# Reading a minibinder's interface with a DUF3168 domain

The surface this binder covers is built around one face of a helix in the target, a DUF3168 domain-containing protein. The helix presents charged residues at one end, then a phenylalanine among small side chains. A loop carrying a tryptophan runs alongside it, and a short stretch of strand borders the site.

Target sequence: MATDHEESVRAALFGHLTALTTTPATEIAWPNISFDPATYPYLRVNVIPTRPGMMTEDGTRKPHRGILQVDVVTKRGGGYPSSLVDQLCQHFRQGVQIFGSDGRFVHITEPPYPTAPFDDETETIVPVQVRYTSSSTVSSS

Starting binder, a helical minibinder of 74 residues: SMKRLIKKFFKIMRKFKRGKGLRELLKEIRQFQVILGDELAKAIDNGDAKDVKIIQKMLKMLKKMEQEVEKMLQ

Predicted complex (target, then binder):
Amino acid sequence: MATDHEESVRAALFGHLTALTTTPATEIAWPNISFDPATYPYLRVNVIPTRPGMMTEDGTRKPHRGILQVDVVTKRGGGYPSSLVDQLCQHFRQGVQIFGSDGRFVHITEPPYPTAPFDDETETIVPVQVRYTSSSTVSSS
Amino acid sequence: SMKRLIKKFFKIMRKFKRGKGLRELLKEIRQFQVILGDELAKAIDNGDAKDVKIIQKMLKMLKKMEQEVEKMLQ
Repeated sequence: MATDHEESVRAALFGHLTALTTTPATEIAWPNISFDPATYPYLRVNVIPTRPGMMTEDGTRKPHRGILQVDVVTKRGGGYPSSLVDQLCQHFRQGVQIFGSDGRFVHITEPPYPTAPFDDETETIVPVQVRYTSSSTVSSS
Repeated sequence: SMKRLIKKFFKIMRKFKRGKGLRELLKEIRQFQVILGDELAKAIDNGDAKDVKIIQKMLKMLKKMEQEVEKMLQ
């Protein structure tokens, strides 16, 4: 179940991704939105909750951690999309701060990690994993 | 509502074209990007593809404006 904090984190990450203008231009396949892949390449977006060591504590507001996965999806046989991968890695480079509502913000804590490409019958997918933490509290009283 | 968001977008765009108060404008752009991020996430959750497209266009244009203002302030 997503919390208000997790919604704010997702909003910040999606907003930051949308602000990137890629070369070549890409459409974004969002969760819960019907996507008709008219052109390649395109991006596909998921938020992957992290499990071990992320959330097992009491009511103290600890940093939230997670992975934004942006898949660079190309037509099979079209070669590795190094330019798009580089653009994503730069856009989400380590040290980037993405501001959310209510004084919360998301930190990109590591260089984005492009994992090994994989294919299905028609597409090649290069997952780009963006590891983040979020400031869960403004300690004010 | 989308009408209020679009009105605010054009207000920011007019301030950008005037080229004055750039530090305040940059702050306004960044604050509005946060608001639009929230609205984007809501539109995605609601499956509202039309609103998603409109918000995406605004966010892309705001980013371009932000970059230009940052250059002007260097």

All structures and binding effects described here are computational predictions, with no experimental measurements behind them.

The binder meets the target with its second and third helices. Each variant below is made from the best design so far and compared with it, and substitutions are always in the binder.

## Around the target's Phe14 and Trp30

The first variant changes Leu40 to Phe and Lys60 to Glu, and is predicted to weaken binding. In helix 2, Leu40 rests against the target's Phe14 and Trp30, and the larger Phe keeps both while reaching Thr18. In helix 3, Lys60 hydrogen-bonds to the target backbone at Thr18 and Leu20, whereas Glu only grazes Thr18. A carboxylate cannot donate hydrogen bonds to backbone carbonyls, which may outweigh the added packing, but the two effects cannot be separated here. Neither substitution is kept.

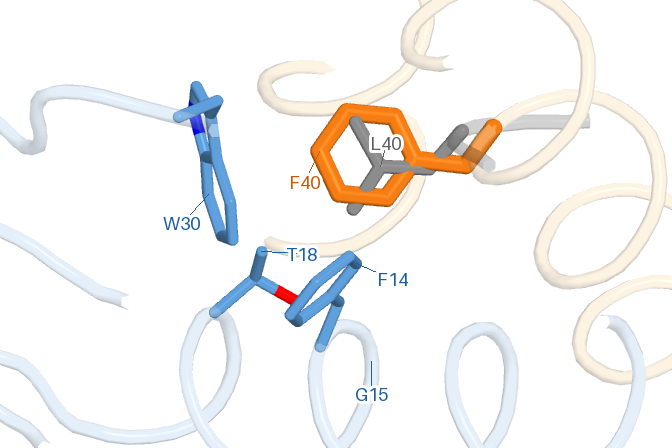
Leu40 to Phe beside the target's Phe14, Thr18 and Trp30, with the old side chain in gray, the new one in orange and target residues in blue. These views use one predicted model apiece and draw its polar contacts as dashes; the text goes by what most predictions agree on, which may be fewer bonds.

With Ile44 to Phe alone, the modelled interaction gets much weaker. Ile44, in helix 2, nestles against the target's Phe14 and Trp30, while its backbone hydrogen-bonds to Asn32. With Phe there, the binder has no reliable placement on the target. A rigid ring is probably a poor fit for the space beside these aromatic side chains.

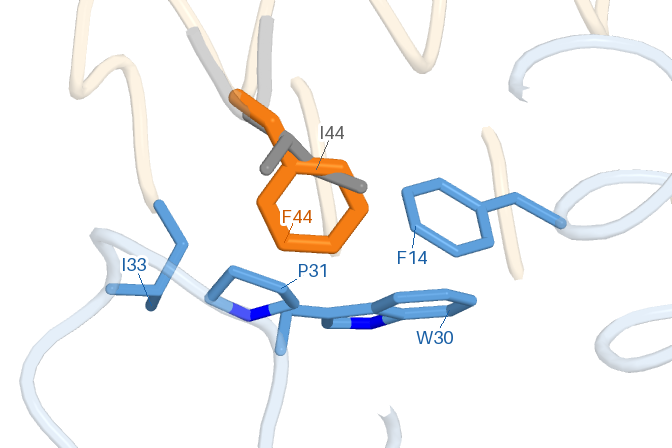
Ile44 to Phe, laid onto the earlier design's pose, near the target's Phe14, Trp30, Pro31 and Ile33.

Combining Asp48 to Asn with Gln56 to Glu gives a far poorer predicted binder. Asp48, in the loop between the two helices, only brushes the target's Ile33. Gln56, in helix 3, lies against the target's Thr18 and Trp30 and hydrogen-bonds to the tryptophan. The variant's position is too uncertain to read new contacts from. Gln56 is the likelier source of trouble, since Glu puts a negative charge in a closely fitted spot, though this pair alone cannot show that.

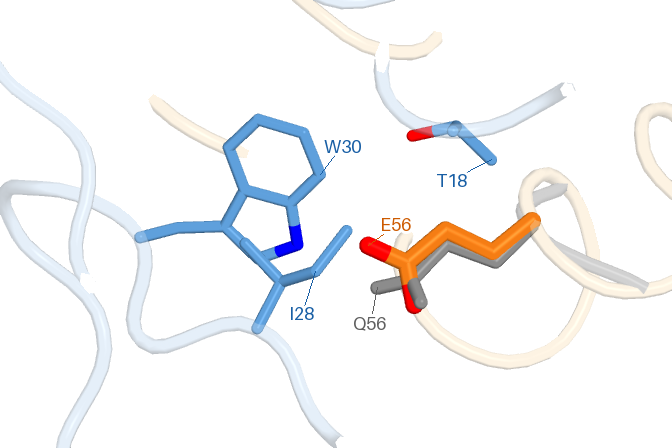
Gln56 to Glu, laid onto the earlier design's pose, with the target's Thr18, Ile28 and Trp30.

Ile44 to Leu together with Asn46 to Phe is predicted to weaken binding greatly. Leu still touches the target's Phe14 and Trp30 and adds Ile33, but the backbone hydrogen bond to Asn32 is gone. Asn46 lightly touches the target's Asn32, while Phe finds no lasting partner. In helix 3, Gln56 trades its hydrogen bond to the target's Trp30 for one to Thr18, and Lys60 loses its bond to the Thr18 backbone. These distant changes suggest that the binder sits a little differently, and either substitution could be responsible.

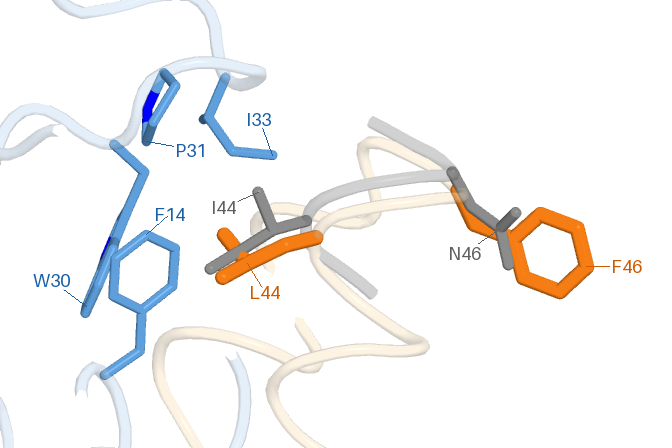
Ile44 to Leu and Asn46 to Phe, with the target's Phe14, Trp30, Pro31 and Ile33.

On its own, Asn46 to His is predicted to be harmless. Both side chains, at the end of helix 2, make only glancing contact with the target's Asn32, so little is gained or lost. With no advantage, His is not adopted.

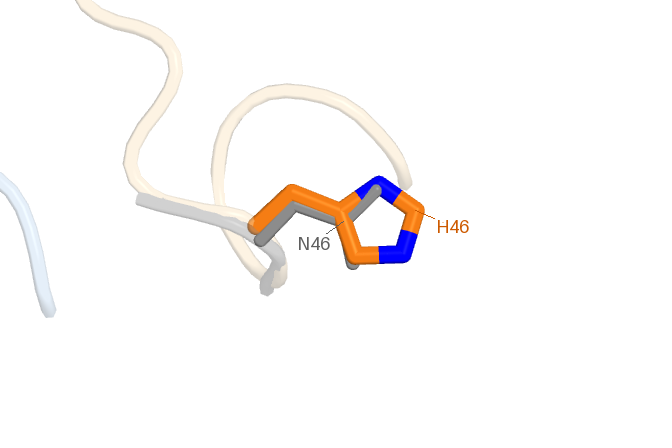
Asn46 to His, with no target residue close enough to be drawn.

When Ile44 to Tyr is paired with Leu59 to Lys, the modelled interaction becomes far weaker. The binder no longer settles into a dependable position. Tyr brings another ring to the spot beside the target's Phe14 and Trp30, and Lys puts a charge where Leu59, in helix 3, covers the target's Thr18. The earlier result with Phe makes Tyr suspect, but Lys may contribute too.

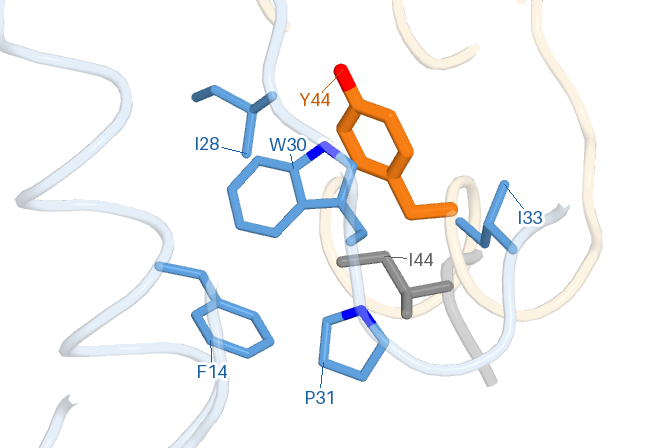
Ile44 to Tyr among the target's Phe14, Ile28, Trp30, Pro31 and Ile33.

## Along the target's helix

Asp45 to Glu leaves predicted binding about the same. Asp45, in helix 2, forms a salt bridge with the target's Arg10 and a backbone hydrogen bond to Asn32, but it also sits near the like-charged Glu7. The longer Glu reproduces all of this, including the likely repulsion. The starting design remains the best so far.

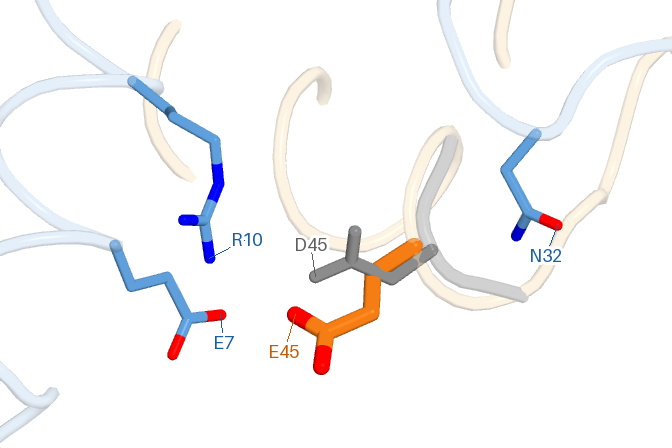
Asp45 to Glu beside the target's Glu7, Arg10 and Asn32.

Gly37 to Ser is predicted to strengthen binding greatly. Both residues only skim the target's Ala11 and Gly15, so direct contacts do not explain the gain. Elsewhere, the binder's Asp45 is no longer close to the target's Glu7. Ser is less flexible than Gly and may steady helix 2 or subtly adjust its seating, while remaining small enough to fit. This variant becomes the best design so far, and Ser37 is carried forward.

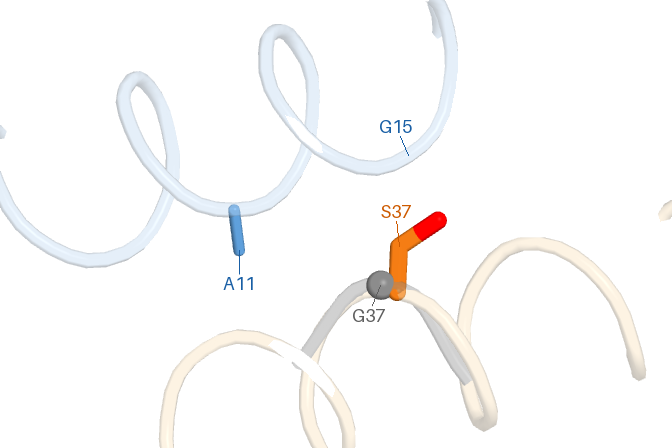
Gly37 to Ser opposite the target's Ala11 and Gly15.

## Helix 3 and its neighbors

Made alone, Gln56 to Glu yields a much poorer predicted binder. The contacts of Gln56 with the target's Thr18 and Trp30 disappear, and the binder adopts a different pose in which Glu56 forms a salt bridge with the target's Arg61. This substitution is therefore damaging by itself. The original site seems to accept a neutral amide far more readily than a charged group of nearly the same shape.

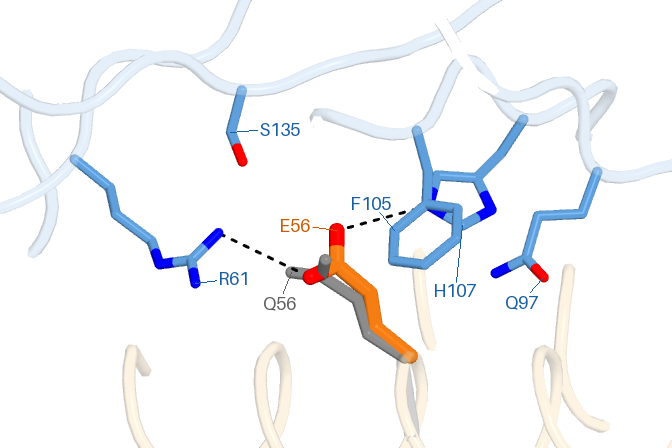
Gln56 to Glu, with the old binder laid onto the new pose, near the target's Arg61, Gln97, Phe105, His107 and Ser135.

The pair Gln56 to Ile and Lys60 to Glu is predicted to be harmful. Ile keeps contact with the target's Thr18 and Trp30 but cannot hydrogen-bond to them, and Glu gives up the bonds Lys60 makes to the target backbone. The binder's Leu40 also leaves the target's Phe14, and a salt bridge from the binder's Lys53 to the target's Glu27 is lost. Glu60 has now appeared in two weaker variants, though never alone.

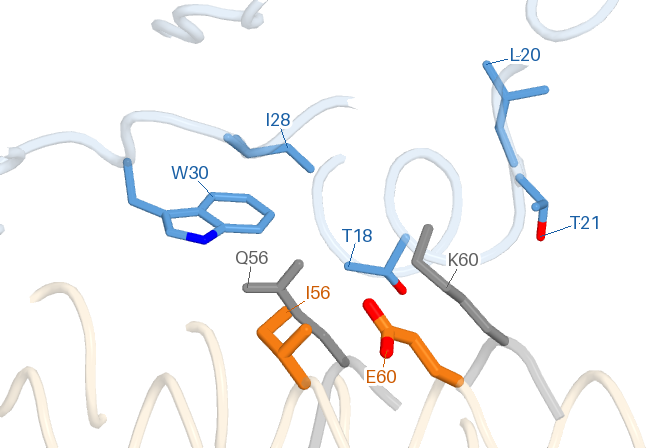
Gln56 to Ile and Lys60 to Glu, with the target's Thr18, Leu20, Thr21, Ile28 and Trp30.

Changing Asp45 to Ser and Lys60 to Met makes no real difference to the modelled interaction. Ser replaces the salt bridge to the target's Arg10 with a hydrogen bond and keeps the backbone bond to Asn32. Met merely brushes the target's Thr18, and the Lys53 salt bridge is lost again. The hydrogen bonds of Lys60 thus look dispensable in this combination, so any harm from Glu60 may owe more to its negative charge. The variant is not kept.

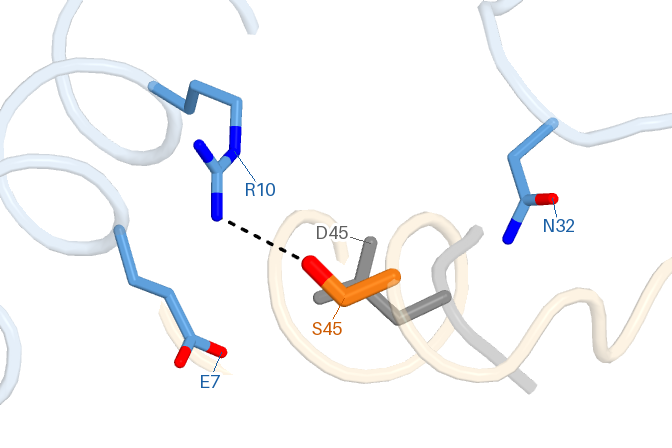
Asp45 to Ser with the target's Glu7, Arg10 and Asn32.

Leu59 to Arg is predicted to weaken binding severely. Leu59 gives the target's Thr18 a nonpolar partner, and with Arg the complex cannot be modelled with any assurance. Lys at this position was also part of a variant that could not be placed, which suggests that a long, positively charged side chain does not suit this spot.

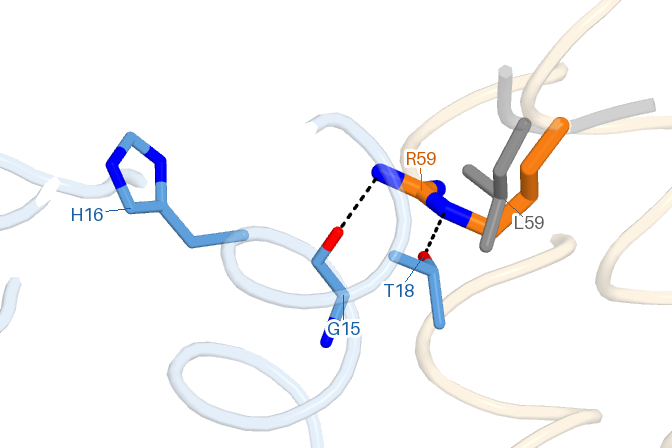
Leu59 to Arg near the target's Gly15, His16 and Thr18.

Predicted binding is essentially unchanged by Asp48 to Met. Acidic or hydrophobic, this loop residue just grazes the target's Ile33. It appears too peripheral for its chemistry to matter much, and Asp stays.

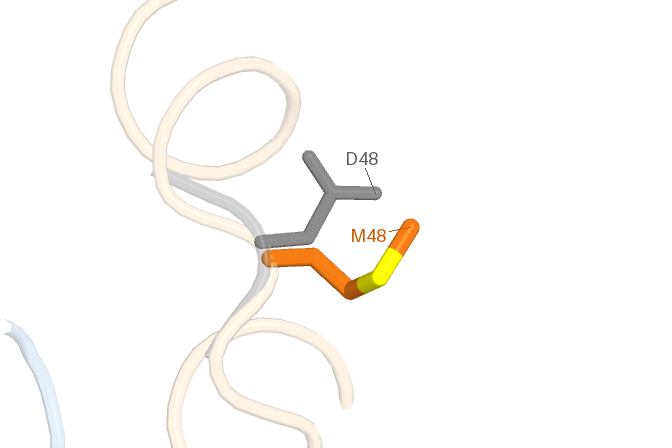
Asp48 to Met, with no target residue near enough to be shown.

## The borders of the interface

A variant with Val34 to Gln and Ala49 to Phe is a far poorer predicted binder. Val34, in helix 2, leans on the target's strand at Gly100 and Ser101, and Gln keeps those contacts and adds Phe99. At the start of helix 3, Phe49 reaches the target's Ile33 no better than Ala does. The contacts offer no clear explanation for so large a loss.

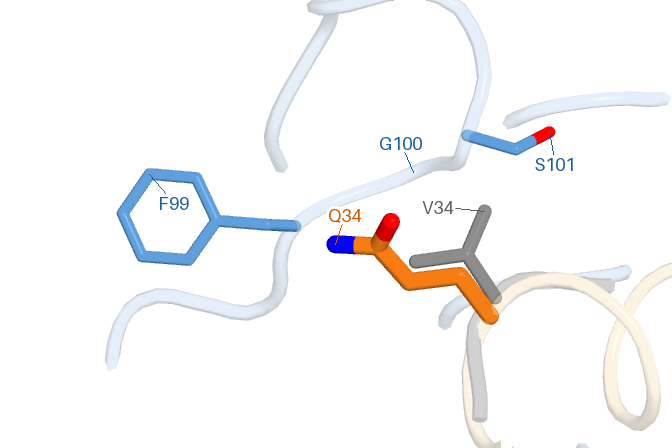
Val34 to Gln against the target's Phe99, Gly100 and Ser101.

Taken together, Gln56 to Ser and Lys63 to Phe are predicted to be neutral. The short Ser loses the target's Trp30 and hardly reaches Thr18. Farther along helix 3, Lys63 touches only the target's Ala19, whereas Phe spreads over Gly15, Thr18 and Ala19. The ring may make up for what is lost at position 56, or a small uncharged residue may simply be tolerated there. Neither substitution is carried forward.

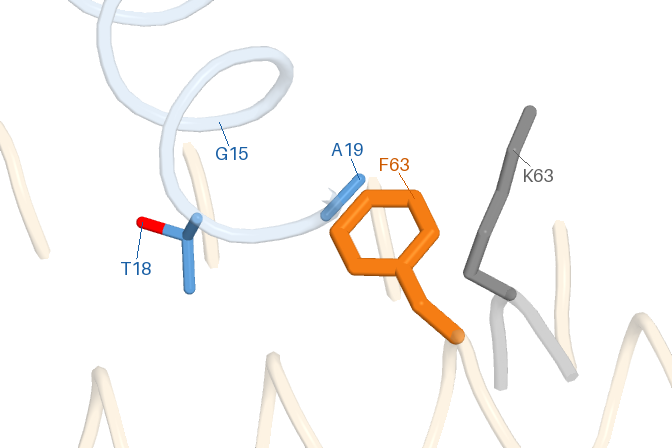
Lys63 to Phe over the target's Gly15, Thr18 and Ala19.

With Val34 to Gln and Gly47 to Met, the modelled interaction gets weaker. Gln stays against the target's Gly100 and Ser101 and hydrogen-bonds to the backbone of Phe99. Met, in the loop, makes firmer contact with the target's Asn32 than Gly does, but the binder's Asp45 is again near the target's Glu7. Losing a loop glycine may strain the turn, or the strand may prefer a compact nonpolar neighbor. Gln34 is common to two weaker variants but is isolated in neither.

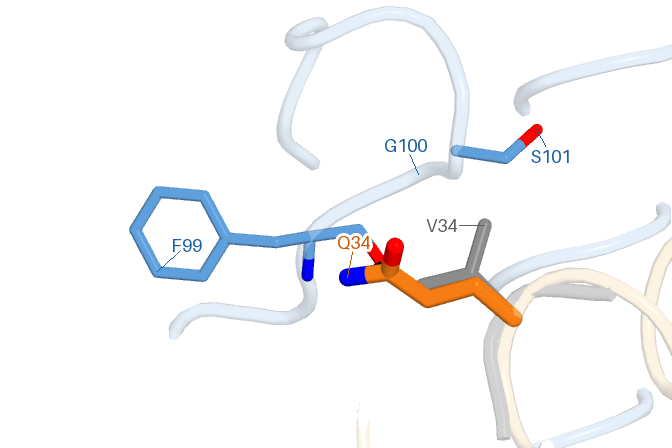
Val34 to Gln beside the target's strand residues Phe99, Gly100 and Ser101.

Ser37 to Glu combined with Lys64 to Asn is predicted to be very harmful. Glu presses against the target's Gly15, which Ser only skims, and Asn loses the faint contact of Lys64, in helix 3, with the target's Thr21. The binder's Asp45 again approaches the target's Glu7, and Lys53 loses its salt bridge. A plausible reading is that Glu is too large and too charged for the narrow gap at position 37, although Asn64 cannot be excluded.

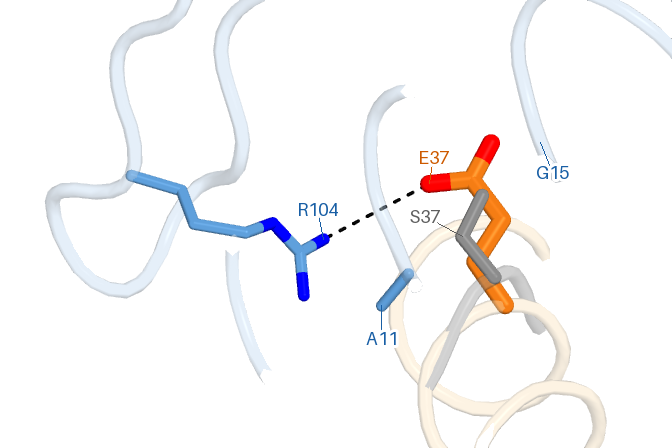
Ser37 to Glu with the target's Ala11, Gly15 and Arg104.

The modelled interaction holds steady with Asp48 to Asn and Gln67 to Asp. Position 48 still only brushes the target's Ile33, and position 67, in helix 3, has no consistent target contact before or after. This supports the view that Glu56 caused the loss in the earlier variant containing Asn48. The best design so far stays as it is.

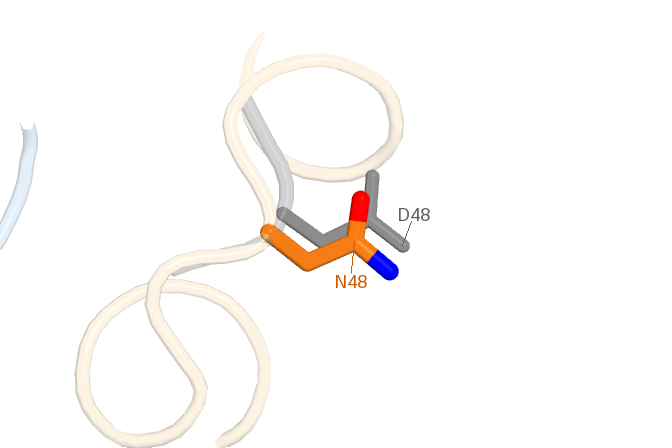
Asp48 to Asn, with no target residue within drawing range.

Glu39 to Ala with Ala41 to Leu is predicted to strengthen binding. Both lie in helix 2, where position 39 has no regular contact with the target in either form. Ala41 touches only the target's Ala11, while Leu extends across Glu7, Arg10, Ala11 and Phe14. The binder's Lys60 and Lys64 also gain contact with the target's Ala19 and Thr21, respectively. Leu probably fills unused space between the Phe14 ring and the nonpolar stems of the charged residues, though Ala39 could help by favoring the helix. Both substitutions are kept.

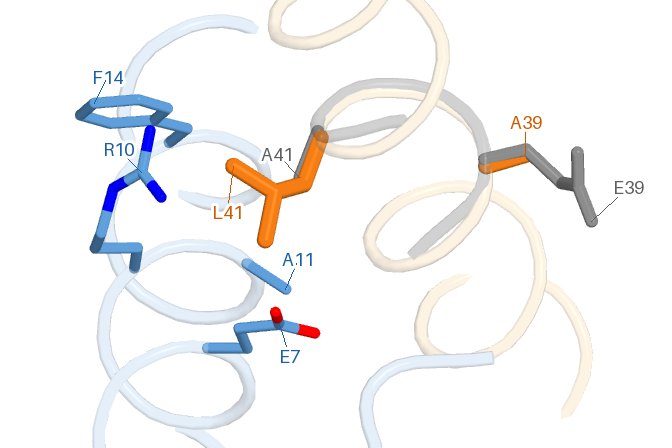
Ala41 to Leu and Glu39 to Ala, with the target's Glu7, Arg10, Ala11 and Phe14.

## What this target wants from a binder

The best design overall carries Gly37 to Ser, Glu39 to Ala and Ala41 to Leu. It is a far better predicted binder than the starting design, and its interface is modelled with confidence.

Final sequence: SMKRLIKKFFKIMRKFKRGKGLRELLKEIRQFQVILSDALLKAIDNGDAKDVKIIQKMLKMLKKMEQEVEKMLQ

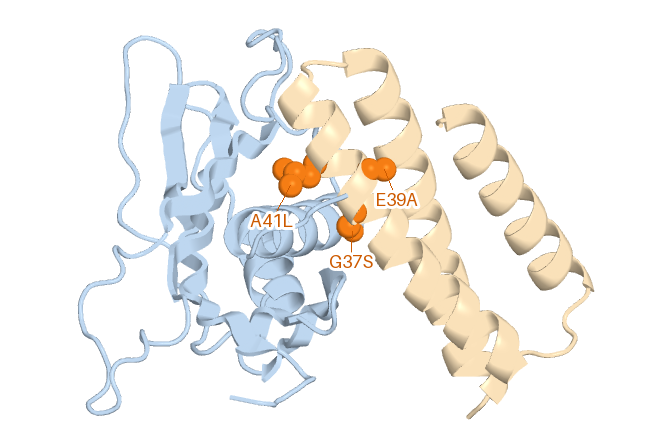
The whole final complex, with the target in pale blue, the binder in pale orange and the side chains that differ from the start as orange spheres.

The predictions favor aliphatic side chains around the target's Phe14 and Trp30, supplied by the binder's Leu40, Leu41, Ile44 and Val52. Ile44 looks especially particular, since every variant replacing it fares far worse. Facing the target's Ala11 and Gly15, the small Ser37 is favored over Gly, and Val34 remains the preferred partner for the strand.

Along helix 3, the predictions favor Leu59 against the target's Thr18 and an uncharged residue at position 56, where Gln hydrogen-bonds to Thr18 and Trp30. The polar rim is more forgiving. Asp, Glu or Ser at position 45 can engage the target's Arg10, and Met can stand in for Lys60, at least alongside Ser45. Position 48 tolerates varied chemistry with no predicted gain.

The clearest things to avoid are an aromatic ring at position 44, a negative charge at 56 and a long positive side chain at 59. Glu at 37 or 60 and Gln at 34 also look unfavorable, though that evidence comes only from paired substitutions. Extra contacts alone do not ensure stronger predicted binding; the predictions favor side chains that fit the available space and leave the binder seated over Phe14, Thr18 and Trp30.